Mutating a Minibinder Against a Phage Head-Tail Adaptor

The target is a phage head-tail adaptor from Eubacterium, possibly a single domain of it.

Target sequence: MRFQKITFIAGEETGRDALGNAVTEDKPYLDTTGRLTEWSAEDVDVLGREFTAAHRKLMTRASLAGVREADKVKVGGNTYTVEGFRGSDAERWRIVYVKGYRL
Starting binder, 81 residues: QKKKISAEDFDNIFELQSLFKKAFKRAKGISPEDRKEFAEEVRELASRIDSKNPEARELIREIQELMEEFEERIEERAKSQ

Backbone model:
């Protein structure tokens, strides 16, 4: 799979309703590059089969600061929920764990 | 040789990441009481992580960096007012 344009999306709390519930708006905030990748055998050993079956791995050029704000990411016309992330800015890629669309 | 990190450790670390993300997004800032409750929840989740596992220690270090950034942003917001 080729690296492609991806868009990170964050919910921003804009206020509260009359009942005190948070009101949020989804805002695209970063266009960058990334790709969905296959789980390695090491990934499965570390994360387990249940986690790796339920999630996808996204590699991205975005900085940690850019990634850690994300609630969702748009990849190839599909929108995924960001469940977690890892990596450092010293590395070429950050890893994002996403959910929402199978395969 | 890498040791397998437990699913519980990952869940706790990802929940910690989520807590910081929510805190960073607060439009009204974080009250002293909310900050105390936040710190307690962070300590509770962190206490569940096996700090002897090398992979878990790396992820804990990333959480510590988030904590430092959070404290810096809180201080900057206080000065801006």

All structures and binding outcomes described here were computed by models; none was measured in an experiment.

1. The first design carried Lys25→His, in the binder's first helix. Its predicted affinity for the target worsened, so the starting binder remained the parent. Neither version gave a complex the model could place with confidence, so no contact can be held responsible. One possible reason is charge: lysine is fully positive at neutral pH, whereas histidine is mostly neutral.

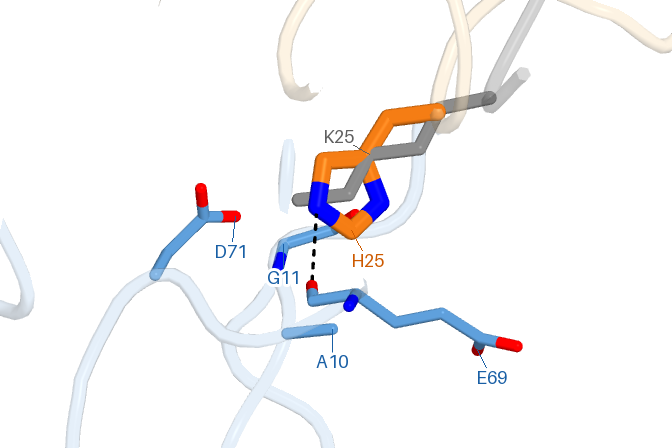
Close-up of Lys25→His, with the old side chain gray, the new one orange and the target's Ala10, Gly11, Glu69 and Asp71 blue. Each close-up shows one of several predicted models, with close polar atoms joined by dashes; only those that persist from model to model count as bonds in the text.

2. The second design carried Lys21→Val, one helical turn before position 25. The mutation was likely detrimental to binding, relative to the parent, and it was set aside. Here too, no reliable pose existed before or after the change. Valine is shorter than lysine and uncharged, so the binder probably lost a positive group that could have reached acidic residues on the target, though the model shows no such contact to confirm it.

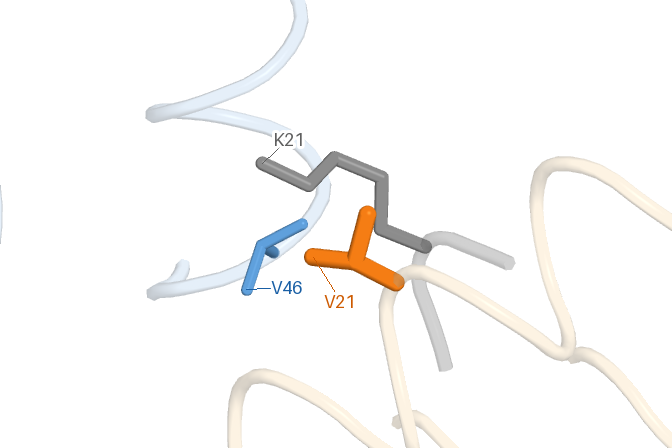
Close-up of Lys21→Val, with the old binder laid onto the new pose and the target's Val46 drawn.

3. Next came Leu66→Phe, in the third helix. This mutation presumably made the binder superior to the parent, and it was carried forward. The contacts offer little explanation: the leucine had no dependable pose, and the new phenylalanine made no lasting contact with the target. The larger aromatic side chain may have acted indirectly, but that cannot be read from the model.

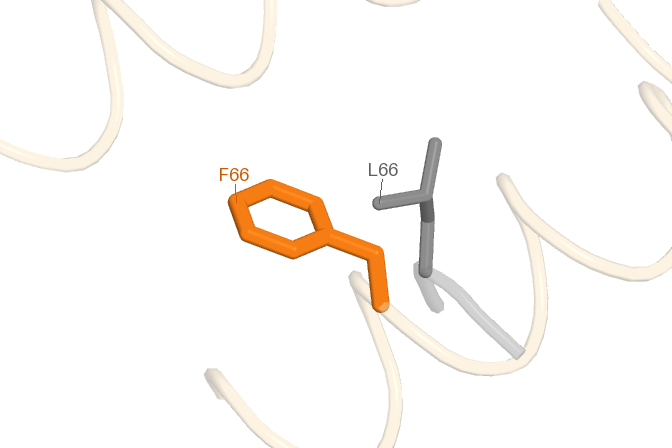
Close-up of Leu66→Phe, with the old binder laid onto the new pose; no target residue lies close enough to be drawn.

4. The parent now had Phe66, and Ala7→Leu was tried near the start of the first helix. The interface was plausibly much less stable, and the parent was kept. Ala7 had made only glancing contact with the target's Val46, and with leucine the model no longer settled on a pose. The bulkier side chain may not have been accommodated in this background.

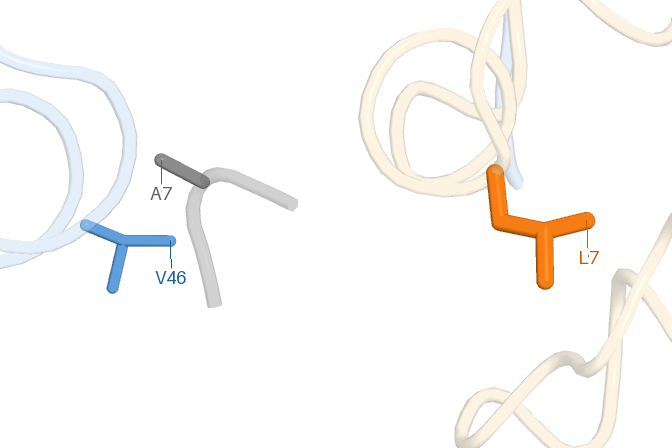
Close-up of Ala7→Leu, with the variant laid onto the parent's pose and the target's Val46 drawn.

5. Arg73→Glu reversed a charge near the end of the third helix. It left the binder's predicted hold on the target far looser than the parent's, and it was not kept. Arg73 had no lasting contact with the target to lose, and the glutamate variant had no dependable pose. The contacts therefore do not explain the size of the drop.

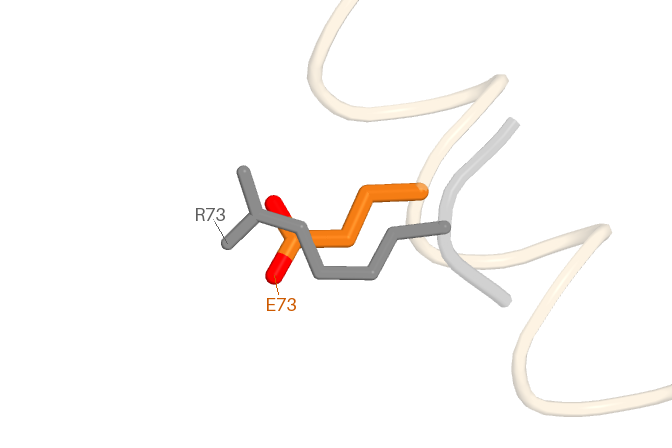
Close-up of Arg73→Glu, with the variant laid onto the parent's pose; no target residue lies close enough to be drawn.

6. Phe24→Tyr added a single hydroxyl group to an aromatic ring in the first helix. The resulting binder was predicted to grip the target much less firmly than the parent, which stayed in place. Phe24 had rested against the target's Glu69; the tyrosine version yielded no trustworthy pose. The added polarity may have been unwelcome, but the model shows no specific clash or lost bond.

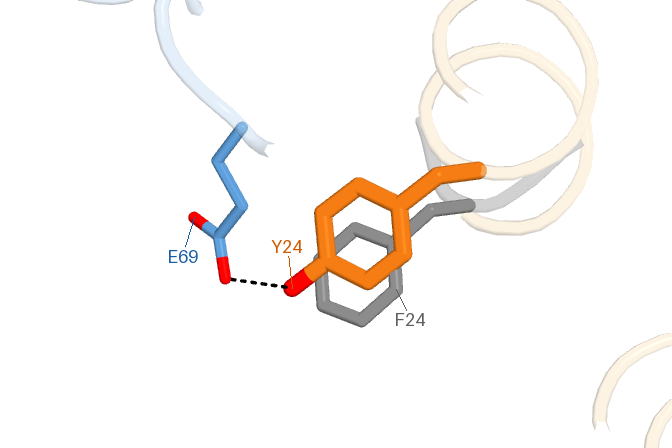
Close-up of Phe24→Tyr, with the target's Glu69 drawn.

7. Phe10→Leu replaced an aromatic side chain with a smaller aliphatic one, early in the first helix. Predicted affinity for the target improved, and the mutation was carried forward. Phe10 had packed against the target's Val46, Leu47, Arg86 and Tyr97; Leu10 packed against Leu47 and Phe51 instead. The whole pose shifted as well. Lys4 now packed on the target's Gly48, the backbones of Ile5 and the target's Val46 formed a hydrogen bond, and Phe24 moved from Glu69 to Arg68, while the binder's Glu55 lost its contact with Arg86. The smaller leucine perhaps allowed this closer arrangement at the binder's front end, since it gave up contacts of its own.

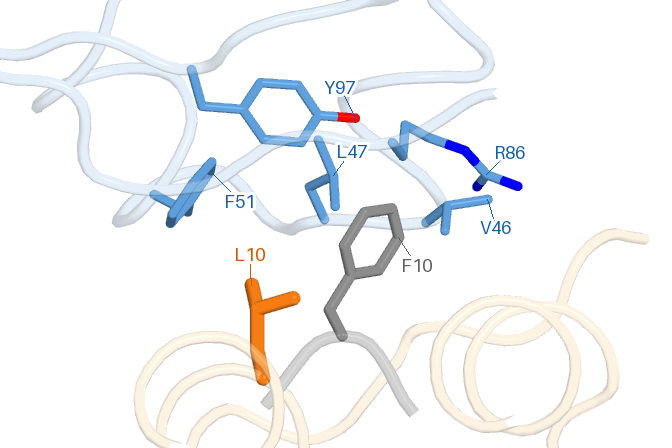
Close-up of Phe10→Leu, with the target's Val46, Leu47, Phe51, Arg86 and Tyr97 drawn.

8. With Phe66 and Leu10 in the parent, Leu59→Ile was tested in the third helix. It was likely strongly detrimental to binding relative to the parent, and it was rejected. Both side chains are hydrophobic and of equal size, and both packed against the target's Arg86. The listed contacts therefore give no reason for so large a loss; they show only that keeping a contact does not guarantee keeping the predicted affinity.

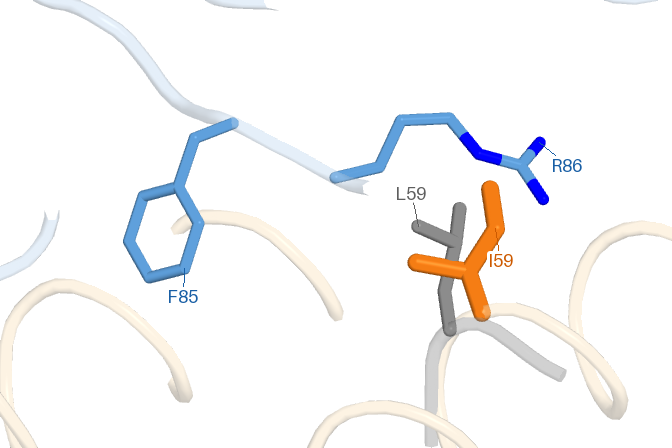
Close-up of Leu59→Ile, with the target's Phe85 and Arg86 drawn.

9. Ala7→Leu was then tried again, this time on the shifted pose. It presumably made the binder about on par with the parent, so the parent was retained. Ala7 now had no lasting contact, while Leu7 packed against the target's Glu50, and the binder's Glu62 gained packing on Gly87. A hydrophobic side chain beside a charged glutamate probably adds little, which would fit the flat result. The same mutation had looked far worse in the earlier background, so its effect depends on the surrounding design.

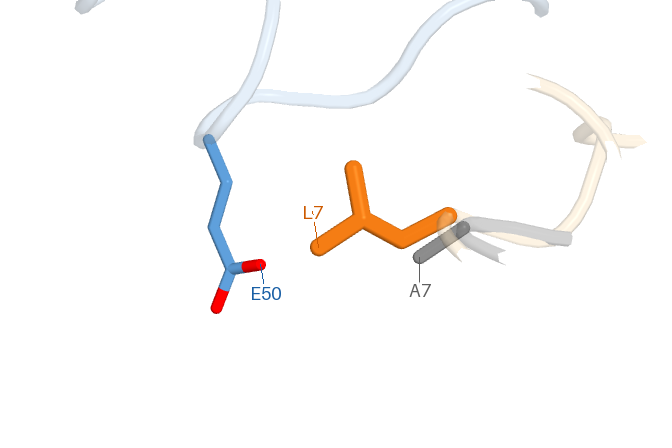
Close-up of Ala7→Leu on the later parent, with the target's Glu50 drawn.

10. Phe66→Leu undid the change made in the third design. The interface was plausibly more stable than the parent's, and leucine was carried forward, leaving Phe10→Leu as the only difference from the starting binder. Phe66 had packed on the target's Leu64 and Phe85; Leu66 packed on Arg68, and Glu62 gained packing on Gly87. Phenylalanine had helped before the pose shifted and leucine helped after it, so the preference seems to depend on the pose, with the smaller side chain perhaps fitting the new one better.

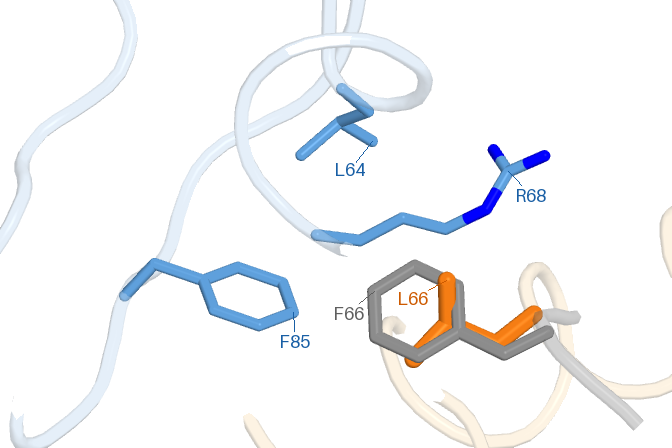
Close-up of Phe66→Leu, with the target's Leu64, Arg68 and Phe85 drawn.

11. Phe24→Tyr returned on this parent. It left the binder's predicted hold on the target looser, and phenylalanine was kept. Phe24 had packed on the target's Arg68; Tyr24 packed on both Arg68 and Glu69. More contact did not mean better predicted binding here, and the cost of the extra polar group is a plausible, unproven reason.

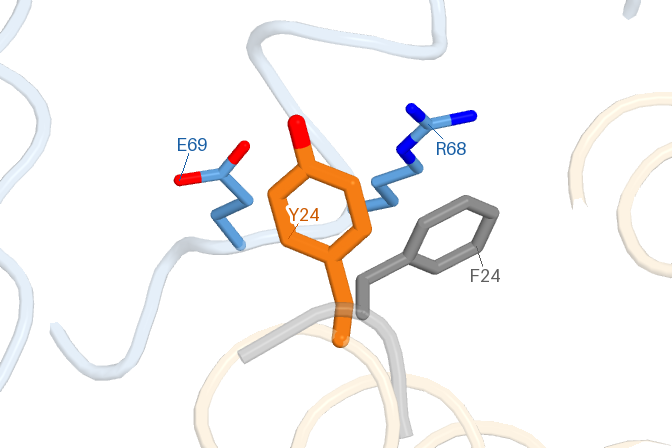
Close-up of Phe24→Tyr on the later parent, with the target's Arg68 and Glu69 drawn.

12. Four mutations were made together: Lys25→Met + Glu62→Asp + Glu65→Arg + Leu66→Met. The resulting binder was predicted to grip the target far less firmly than the parent, and none of the four was kept. Lys25 had formed a salt bridge with the target's Asp71 and a hydrogen bond to the backbone of Gly11; Met25 made no lasting contact. Glu62 had packed on Arg86 and Gly87, with a salt bridge to Arg86 and a hydrogen bond to the backbone of Gly87; the shorter Asp62 kept none of this. Position 65 made no lasting contact in either form, and position 66 stayed against Arg68. The pose also shifted. Losing two salt bridges probably hurt, but the combination does not show how much each mutation contributed.

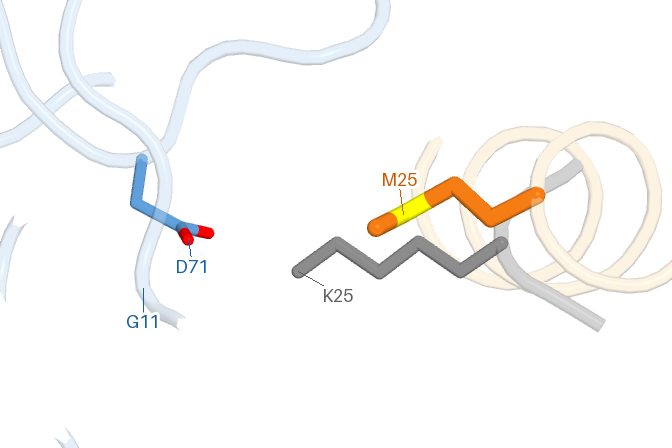
Close-up of Lys25→Met from the four-mutation design, with the target's Gly11 and Asp71 drawn.

13. Another set of four followed: Ser18→Arg + Lys25→Arg + Glu40→Arg + Arg73→Glu. Predicted affinity for the target improved, and all four were carried forward. Ser18 had made no lasting contact, whereas Arg18 formed a salt bridge with the target's Glu83. Arg25 kept the salt bridge to Asp71 and exchanged the hydrogen bond to Gly11's backbone for one to Glu69's. Position 40 touched nothing before or after. Arg73 had sat near the target's Arg68, two like charges; Glu73 removed that without making a lasting contact. Elsewhere, Phe24 added packing on Glu69 and Leu66 on Leu64, while the binder's Glu69 came near the target's Asp89, another pair of like charges. Better charge matching is a reasonable explanation, but the gain belongs to the set, and Arg73→Glu had fared badly alone in an earlier background.

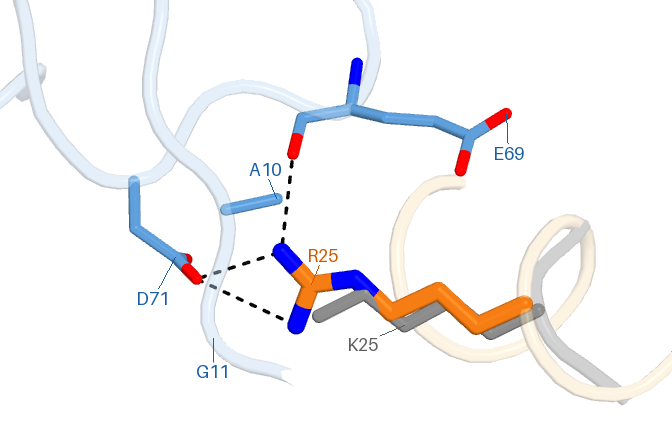
Close-up of Lys25→Arg from the four-mutation design, with the target's Ala10, Gly11, Glu69 and Asp71 drawn.

14. Phe24→Tyr was examined once more, on the new parent. It was likely highly detrimental to binding relative to that parent, and phenylalanine stayed. Tyr24 kept the packing on the target's Arg68 and Glu69 and even gained a hydrogen bond to Arg68, while Phe14 lost its packing on Glu83. The new bond evidently did not compensate in the model, perhaps because this spot favors a purely nonpolar ring.

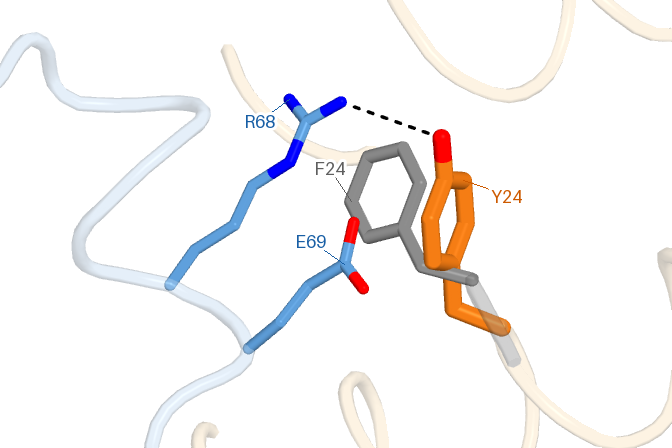
Close-up of Phe24→Tyr on the newest parent, with the target's Arg68 and Glu69 drawn.

15. Arg25→Trp exchanged a charged side chain for a large aromatic one. It presumably made the binder far inferior to the parent, and arginine was retained. Arg25's salt bridge with the target's Asp71 and its hydrogen bond to the backbone of Glu69 both disappeared, and Trp25 only grazed Glu69. Arg18 gained a hydrogen bond to the backbone of Glu83, which did not make up the difference. Size without positive charge seems a poor match for acidic Asp71.

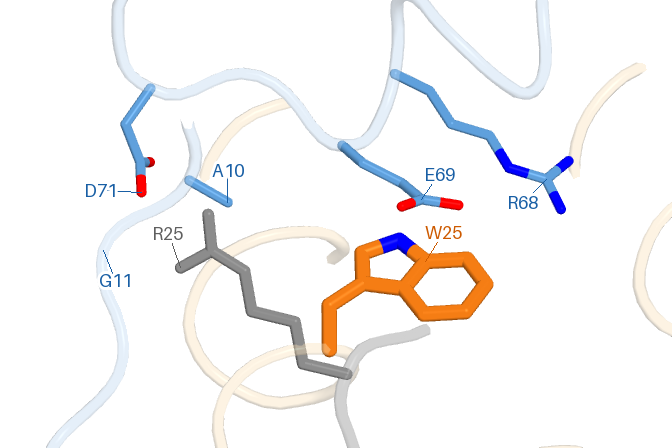
Close-up of Arg25→Trp, with the target's Ala10, Gly11, Arg68, Glu69 and Asp71 drawn.

16. Lys21→Leu + Phe24→Trp + Leu59→Ser + Glu65→Arg were introduced together. The interface was plausibly far less stable than before, and the parent was unchanged. In the parent, Lys21 packed on the target's Glu69, bonded to the backbone of Ala70 and formed a salt bridge with Asp71; Phe24 packed on Arg68 and Glu69; Leu59 packed on Arg86; and Glu65 packed on Leu64 but sat near like-charged Asp89. With all four changed, no dependable pose remained. Loss of Lys21's charge may have contributed, but the blame cannot be divided.

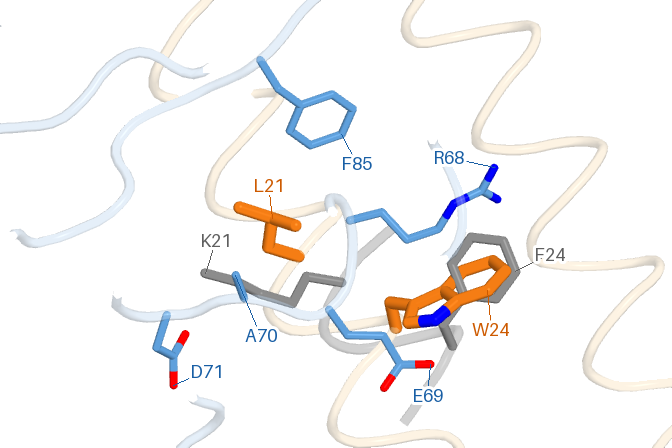
Close-up of Lys21→Leu and Phe24→Trp from the four-mutation design, with the target's Arg68, Glu69, Ala70, Asp71 and Phe85 drawn.

17. Arg25→Val put a small, uncharged side chain at position 25. It left the binder's predicted hold on the target much looser than the parent's, and it was rejected. Val25 made no lasting contact, so the links to Asp71 and the backbone of Glu69 were gone. Phe20 gained packing on the target's Arg68, Glu55 gained a salt bridge with Arg86, and the binder's Glu69 moved away from Asp89, while Leu66 lost its packing on Arg68. These gains did not offset the loss, which again suggests that position 25 needs a long, positive side chain.

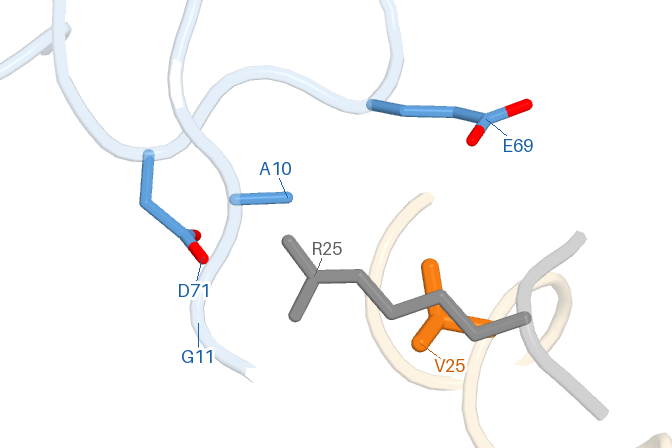
Close-up of Arg25→Val, with the target's Ala10, Gly11, Glu69 and Asp71 drawn.

The best design overall was the thirteenth, which combined Phe10→Leu, Ser18→Arg, Lys25→Arg, Glu40→Arg and Arg73→Glu. It was predicted to bind far better than the starting binder, with a confidently modelled interface.

Final binder: QKKKISAEDLDNIFELQRLFKKAFRRAKGISPEDRKEFAREVRELASRIDSKNPEARELIREIQELMEEFEEEIEERAKSQ

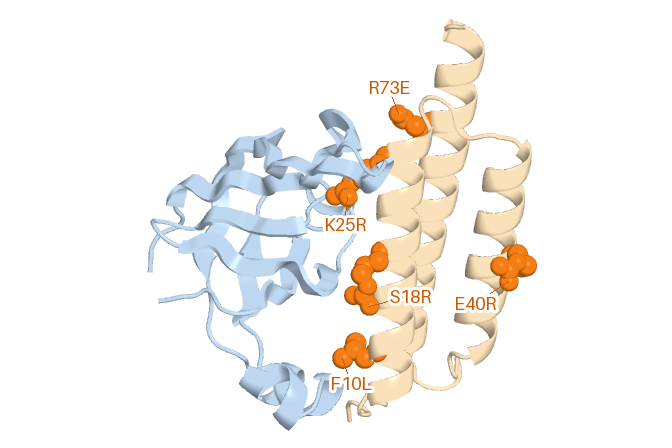
The whole final complex, with the target pale blue, the binder pale orange and the side chains that differ from the start shown as orange spheres.

What this target wants from a binder, according to the predictions, is a first helix that pairs positive charge with nonpolar packing. Position 25 is the clearest case: lysine or arginine can reach the target's Asp71, and histidine, tryptophan and valine each fared worse alone. Lysine at position 21 meets Asp71 too, and valine there was also worse. Arginine at position 18 can pair with the target's Glu83, though its benefit was seen only within a set. Position 24 favors phenylalanine, since tyrosine lost in three backgrounds, even when it gained a hydrogen bond. Leucine suits position 10, beside the target's Leu47 and Phe51.

On the third helix, leucine at position 59 is favored over isoleucine, for reasons the contacts do not reveal. Glutamate at position 62 matches the target's Arg86, although its replacement was tested only in combination. Position 66 wants a hydrophobic side chain whose best size depends on the pose. The predictions advise against uncharged side chains opposite Asp71 and added polarity at position 24. The binder's glutamates at 58, 62, 65 and 69 lie near the target's acidic Asp89 or Glu91, a possible weakness, but arginine at 65 was tried only in sets that failed, so its own effect remains open.